Q: What are the two proteins?

A: The target is a YfiR family protein from Rheinheimera, possibly just one domain of it: MVKLRALWLCVSLLGTSVTPVLATGFAADEFSLKATFLYRFGQYTQWPPPPRSPMRFCIVQYPQLLQALQALPIQVDAKAIDDEPALAQCDVLMIGLTERRALQQWQRLLAGRQLLIVTDNAEAYRQLGMIQLLTSPDGISFQVNLQRTQSHQLKLGSQLLKLAQQVD

The starting design is an 87-residue minibinder: NLEEELEVVEKQYEAFKEYEDVLIDKYSELKEKVKELKELGDEEELEKMKKETRKFLIEFFQEFLGFEQEYKEIKKEVEEEKEKEEQ

Q: Where does the binder sit?

A: Two of its helices cover a site that includes the target's nonpolar Leu33, Phe37 and Leu163, bordered by Tyr39, Arg40, Tyr44, Asp138 and Gln159. All structures and changes in binding here come from computation, not measurement.

Q: What do Val22→Ile and Tyr27→His do in the binder's first helix?

A: The pair is predicted to be beneficial and is carried forward. Position 22 has no steady target contact either way, and His27 rests on the target's Leu163 as tyrosine does. The binder shifts, bringing its Arg54 against the target's Ile140, but neither mutation can be credited alone.

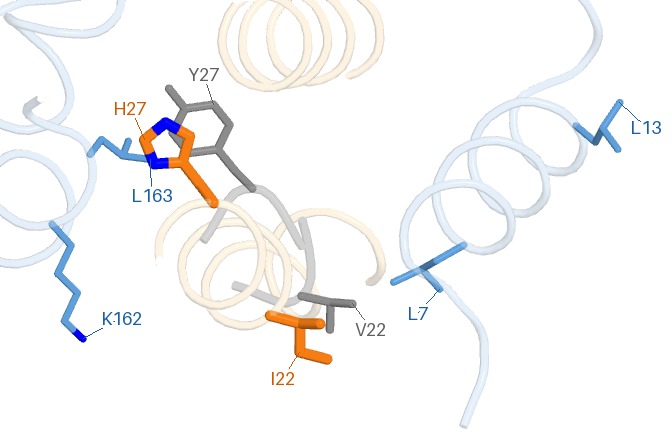
Tyr27→His and Val22→Ile with target Leu7, Leu13, Lys162 and Leu163; old side chains are gray, new ones orange and target residues blue. Here and below, any dashes link polar atoms that lie close in one sampled model; the text goes by what most predictions agree on, which may be fewer bonds.

Q: And Phe67→Thr, in the second helix?

A: Predicted affinity is lower than for the best design so far. Phenylalanine only grazes the target's Ser12, and threonine its Val2, so direct contacts explain little. The binder moves, and its Arg54 loses a salt bridge to the target's Asp138, though other contacts form.

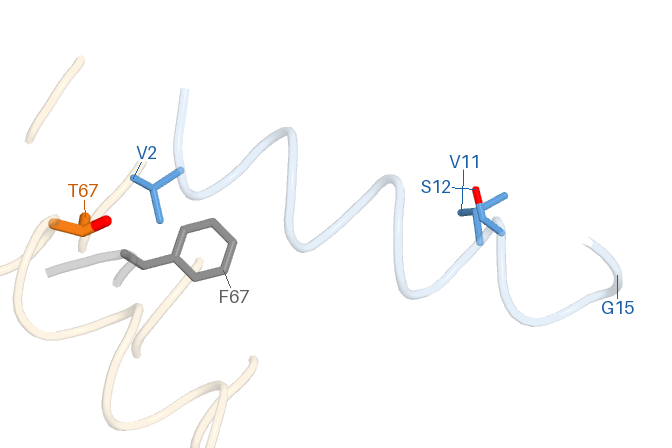
Phe67→Thr with target Val2, Val11, Ser12 and Gly15.

Q: What about Phe16→Leu with Phe60→Tyr?

A: This mutant is predicted to be harmful. Neither residue at 16 holds a target contact. Tyr60 stays on the target's Leu163 and adds a hydrogen bond to its Tyr44, but the binder's salt bridges to target Asp138 and Arg40 disappear, perhaps outweighing that gain.

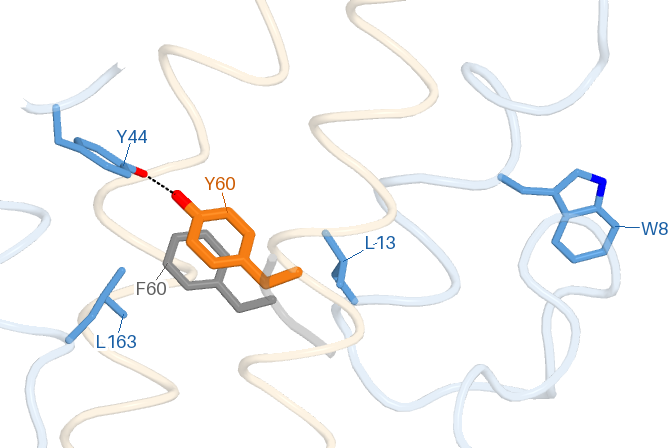
Phe60→Tyr with target Trp8, Leu13, Tyr44 and Leu163.

Q: How does Glu20→Val fare?

A: It is predicted to be strongly deleterious. In the first helix, Glu20 forms a salt bridge with the target's Arg40 and hydrogen bonds with its Tyr44 and Gln159. Valine, short and nonpolar, merely brushes Gln159, and the binder shifts. Losing that polar network is the likely cost.

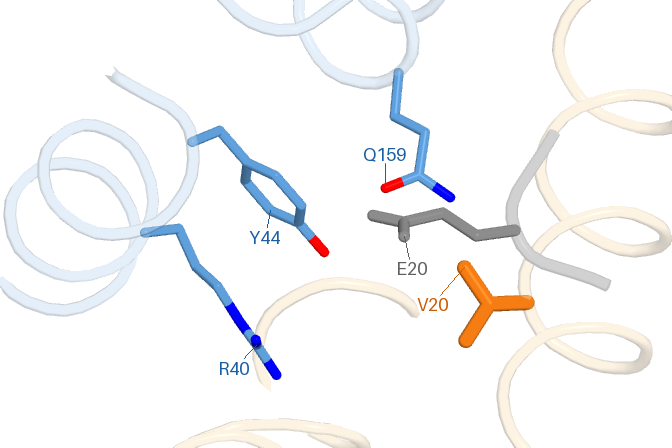
Glu20→Val with target Arg40, Tyr44 and Gln159.

Q: What if Phe16→Val accompanies Phe67→Thr?

A: Predicted affinity is much lower, and the mutant has no reliable placement on the target. Neither phenylalanine makes much contact beforehand. Since this does worse than Phe67→Thr alone, Val16 seems to add damage, possibly because its branched side chain suits a helix poorly.

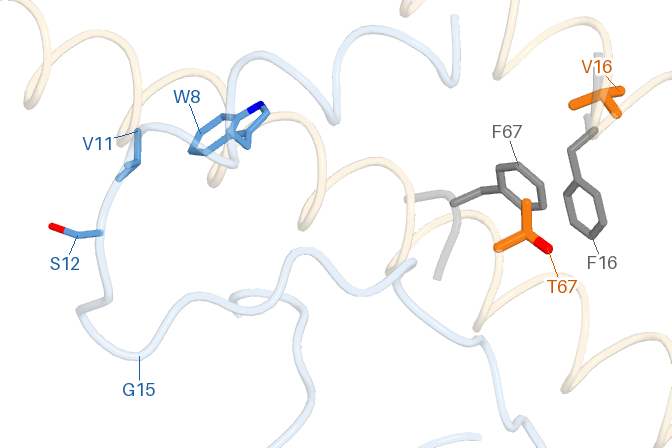
Phe67→Thr and Phe16→Val with target Trp8, Val11, Ser12 and Gly15.

Q: What comes of Gln12→Asp and Glu68→Gly?

A: Together they are predicted to be neutral and are not kept. Asp12 skims the target's Leu4, where glutamine has no steady partner. Gly68 gives up glutamate's hydrogen bond to target Tyr39 and salt bridge to Arg40. As the binder shifts, new packing against the target's Leu72, Ile140 and Phe142 may compensate.

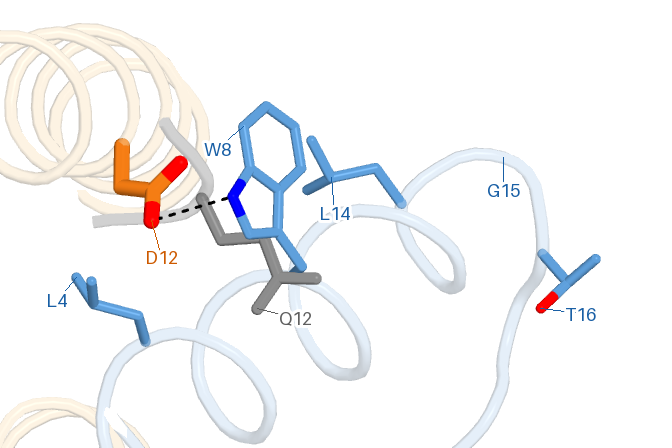
Gln12→Asp with target Leu4, Trp8, Leu14, Gly15 and Thr16.

Q: And Lys31→Ile, further along the first helix?

A: The mutation is predicted to be deleterious. Lysine's amino group donates hydrogen bonds to the backbone of the target's Lys162 and Ala164. Isolamine-free and nonpolar, the new side chain makes only glancing contact with target Ala164 and Gln165, which suggests that this spot needs a long donor.

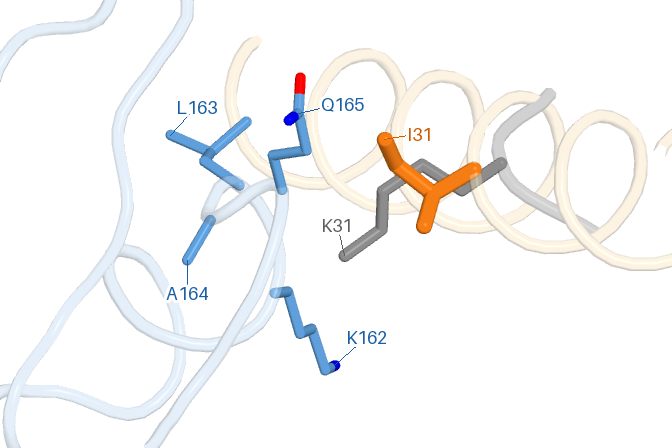
Lys31→Ile with target Lys162, Leu163, Ala164 and Gln165.

Q: What does Ile58→Val do?

A: It is predicted to be helpful and joins the best design so far. Valine keeps this second-helix position against the target's Leu33, Phe37 and Gly139 and adds Ile140, while the binder's Arg54 reaches target Ser136. Having one carbon fewer may let the helix sit more snugly.

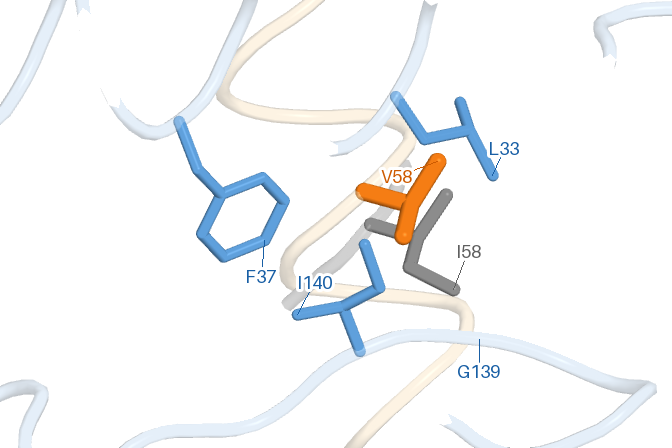
Ile58→Val with target Leu33, Phe37, Gly139 and Ile140.

Q: How about Tyr71→Ile with Lys72→Gln?

A: Predicted affinity is higher, and both are carried forward. Position 71 has no lasting target contact before or after. Gln72 lies on the target's Ile74, as lysine does, and adds a hydrogen bond to the backbone of its Gln75. The binder also resettles: its Phe16, Leu23 and Glu63 meet the target's Trp8, while its Glu20 loses the salt bridge to Arg40. Either mutation could be responsible.

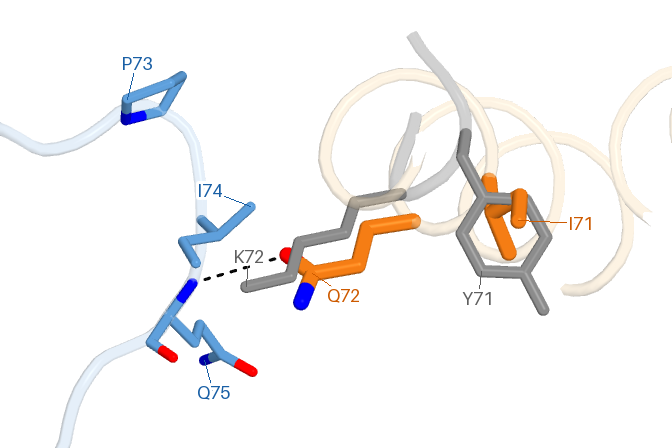
Lys72→Gln and Tyr71→Ile with target Pro73, Ile74 and Gln75, the old binder overlaid on the new pose.

Q: What happens with Lys55→Arg and Phe67→Asn?

A: They are predicted to be harmful. Position 55 hardly reaches the target's Asp138 with either side chain. Phe67 now lies against the target's Arg5, a contact that small, polar asparagine loses. The binder's Phe16, Leu23 and Glu63 also leave target Trp8, a plausible source of the penalty.

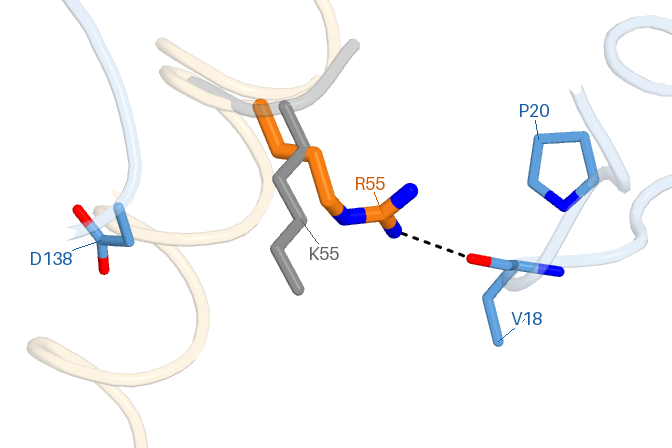
Lys55→Arg with target Val18, Pro20 and Asp138.

Q: And Phe56→Leu with Phe67→Tyr?

A: Predicted affinity is lower. Leu56 loses phenylalanine's contact with the target's Pro20, and Tyr67 leans on the target's Leu9 instead of its Arg5. Keeping a ring at 67 is not enough in this pairing, though the loss at 56 could be the cause.

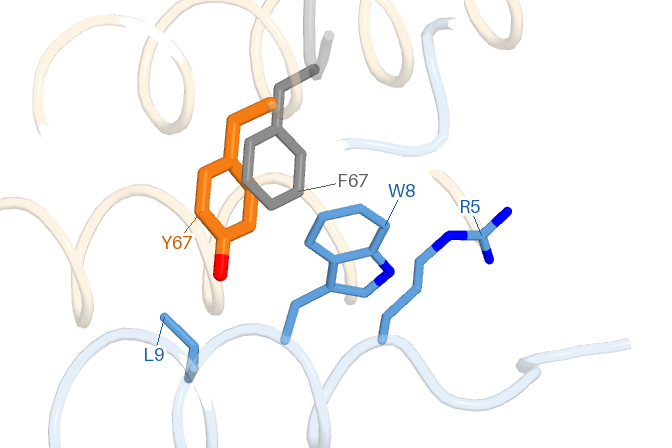
Phe67→Tyr with target Arg5, Trp8 and Leu9.

Q: What do Phe61→Leu and Glu70→Asp do?

A: This mutant is predicted to be very harmful. Phe61 spans the target's Phe37, Arg40, Tyr44 and Leu163, whereas leucine reaches only the first two. Position 70 trades packing on target Lys3 for a salt bridge to Arg5. An underfilled hydrophobic center is the likelier problem, although the mutations are not separated.

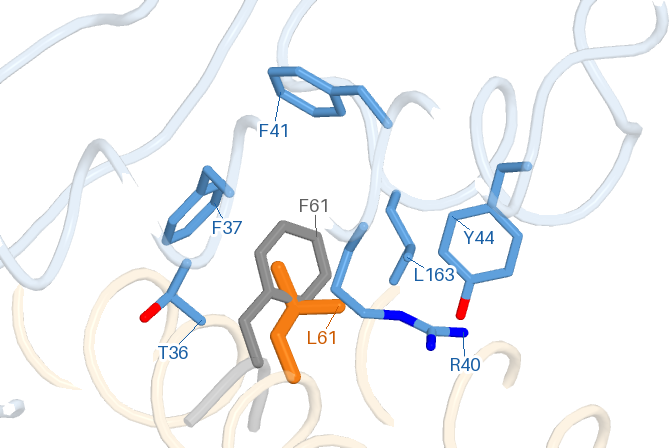
Phe61→Leu with target Thr36, Phe37, Arg40, Phe41, Tyr44 and Leu163.

Q: What about Phe56→Trp and Gln69→Asp?

A: The pair is predicted to be severely deleterious, with no dependable binding position. Beforehand, Phe56 touches the target's Pro20 and Gln69 its Pro73. Tryptophan adds bulk, and aspartate is shorter and charged, but there are no new contacts to show which matters.

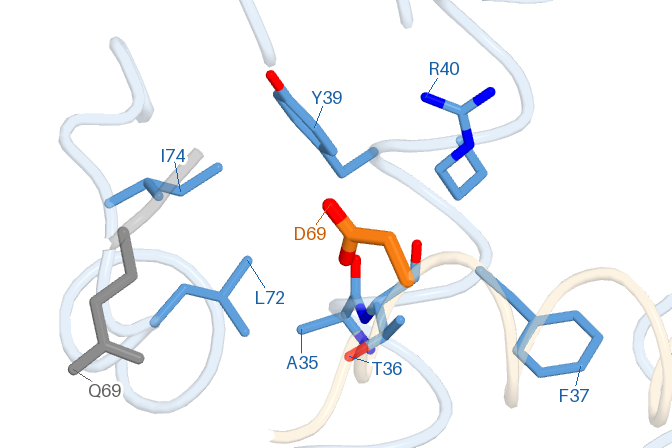
Gln69→Asp, overlaid on the earlier design's pose, with target Ala35, Thr36, Phe37, Tyr39, Arg40, Leu72 and Ile74.

Q: How does Phe16→Leu fare alongside Glu63→Ala?

A: The combination is predicted to be deleterious. Phe16 and Glu63 flank the target's Trp8, with Glu63 hydrogen bonding to it and also touching target Arg5. Their smaller replacements just graze the target's Cys10. The binder's Glu20 regains its salt bridge, apparently too little to replace the hold on Trp8.

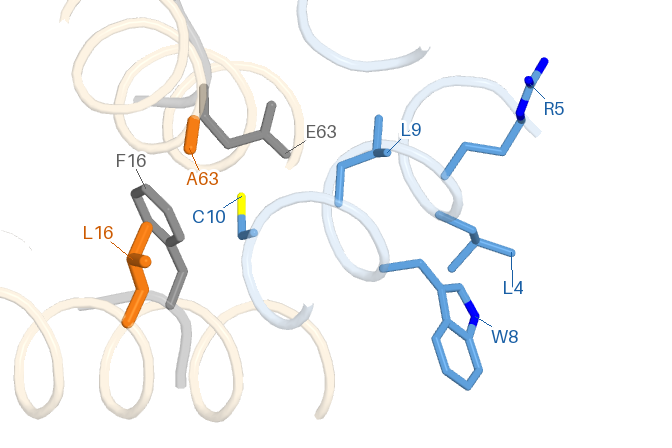
Glu63→Ala and Phe16→Leu with target Leu4, Arg5, Trp8, Leu9 and Cys10.

Q: And Ile24→Gln with Phe67→Glu?

A: Predicted affinity is far lower, and no trustworthy pose emerges. Ile24 nestles against the target's Gln159, Lys162 and Leu163, and Phe67 against its Arg5. Both hydrophobic side chains become polar, which could undermine packing on both helices at once.

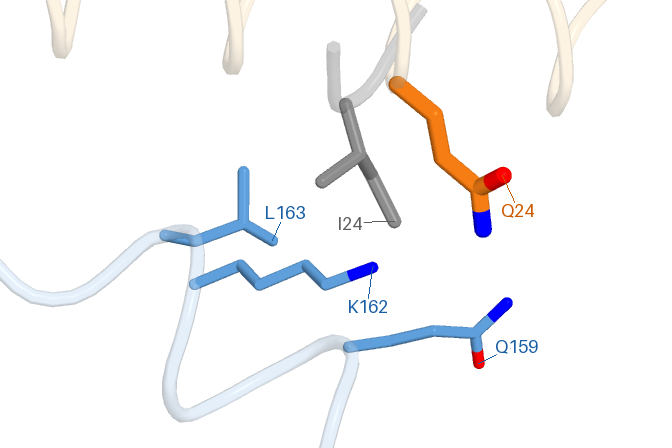
Ile24→Gln, overlaid on the earlier design's pose, with target Gln159, Lys162 and Leu163.

Q: What does Phe67→Gln do by itself?

A: It is predicted to be strongly harmful. Glutamine loses the ring's contact with the target's Arg5, the binder shifts, and its Phe16, Leu23 and Glu63 part from target Trp8. Phe67 may help hold the binder against this target helix.

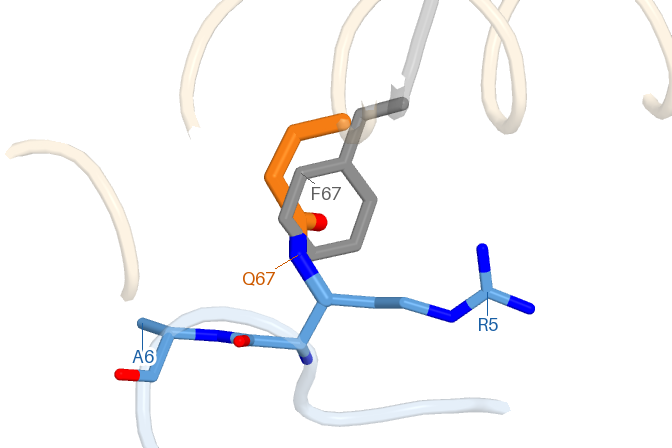
Phe67→Gln with target Arg5 and Ala6.

Q: Which design is best overall?

A: The one carrying Val22→Ile, Tyr27→His, Ile58→Val, Tyr71→Ile and Lys72→Gln. Its predicted affinity is much higher than the starting design's, and its interface is modelled with confidence.

Its sequence is: NLEEELEVVEKQYEAFKEYEDILIDKHSELKEKVKELKELGDEEELEKMKKETRKFLVEFFQEFLGFEQEIQEIKKEVEEEKEKEEQ

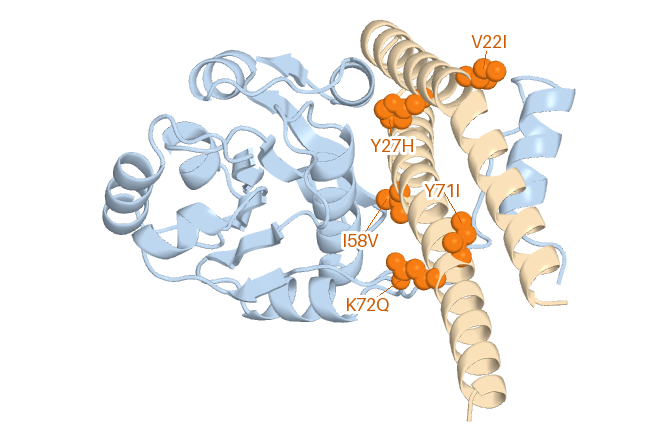
The whole final complex, with the target pale blue, the binder pale orange and side chains that differ from the start as orange spheres.

Q: What does this target want from a binder?

A: The predictions favor a hydrophobic center over the target's Phe37 and Leu163, built from the binder's Ile24, Leu57, Val58, Phe60 and Phe61, with a large ring at 61 and valine rather than isoleucine at 58. Around it they favor polar side chains with reach: Glu20 to the target's Tyr44, Lys31 to the backbone of its Lys162 and Ala164, and perhaps Gln72 to the backbone of its Gln75. The binder's Phe16, Leu23 and Glu63 surround the target's Trp8, with Phe67 on its Arg5.

They disfavor nonpolar replacements at 20 and 31, and every mutant that replaces Phe67 does worse. Changes at 16, 24, 56, 61 and 63 also look risky, though each appears only alongside another mutation. An added hydrogen bond or salt bridge is not expected to help if more is lost elsewhere.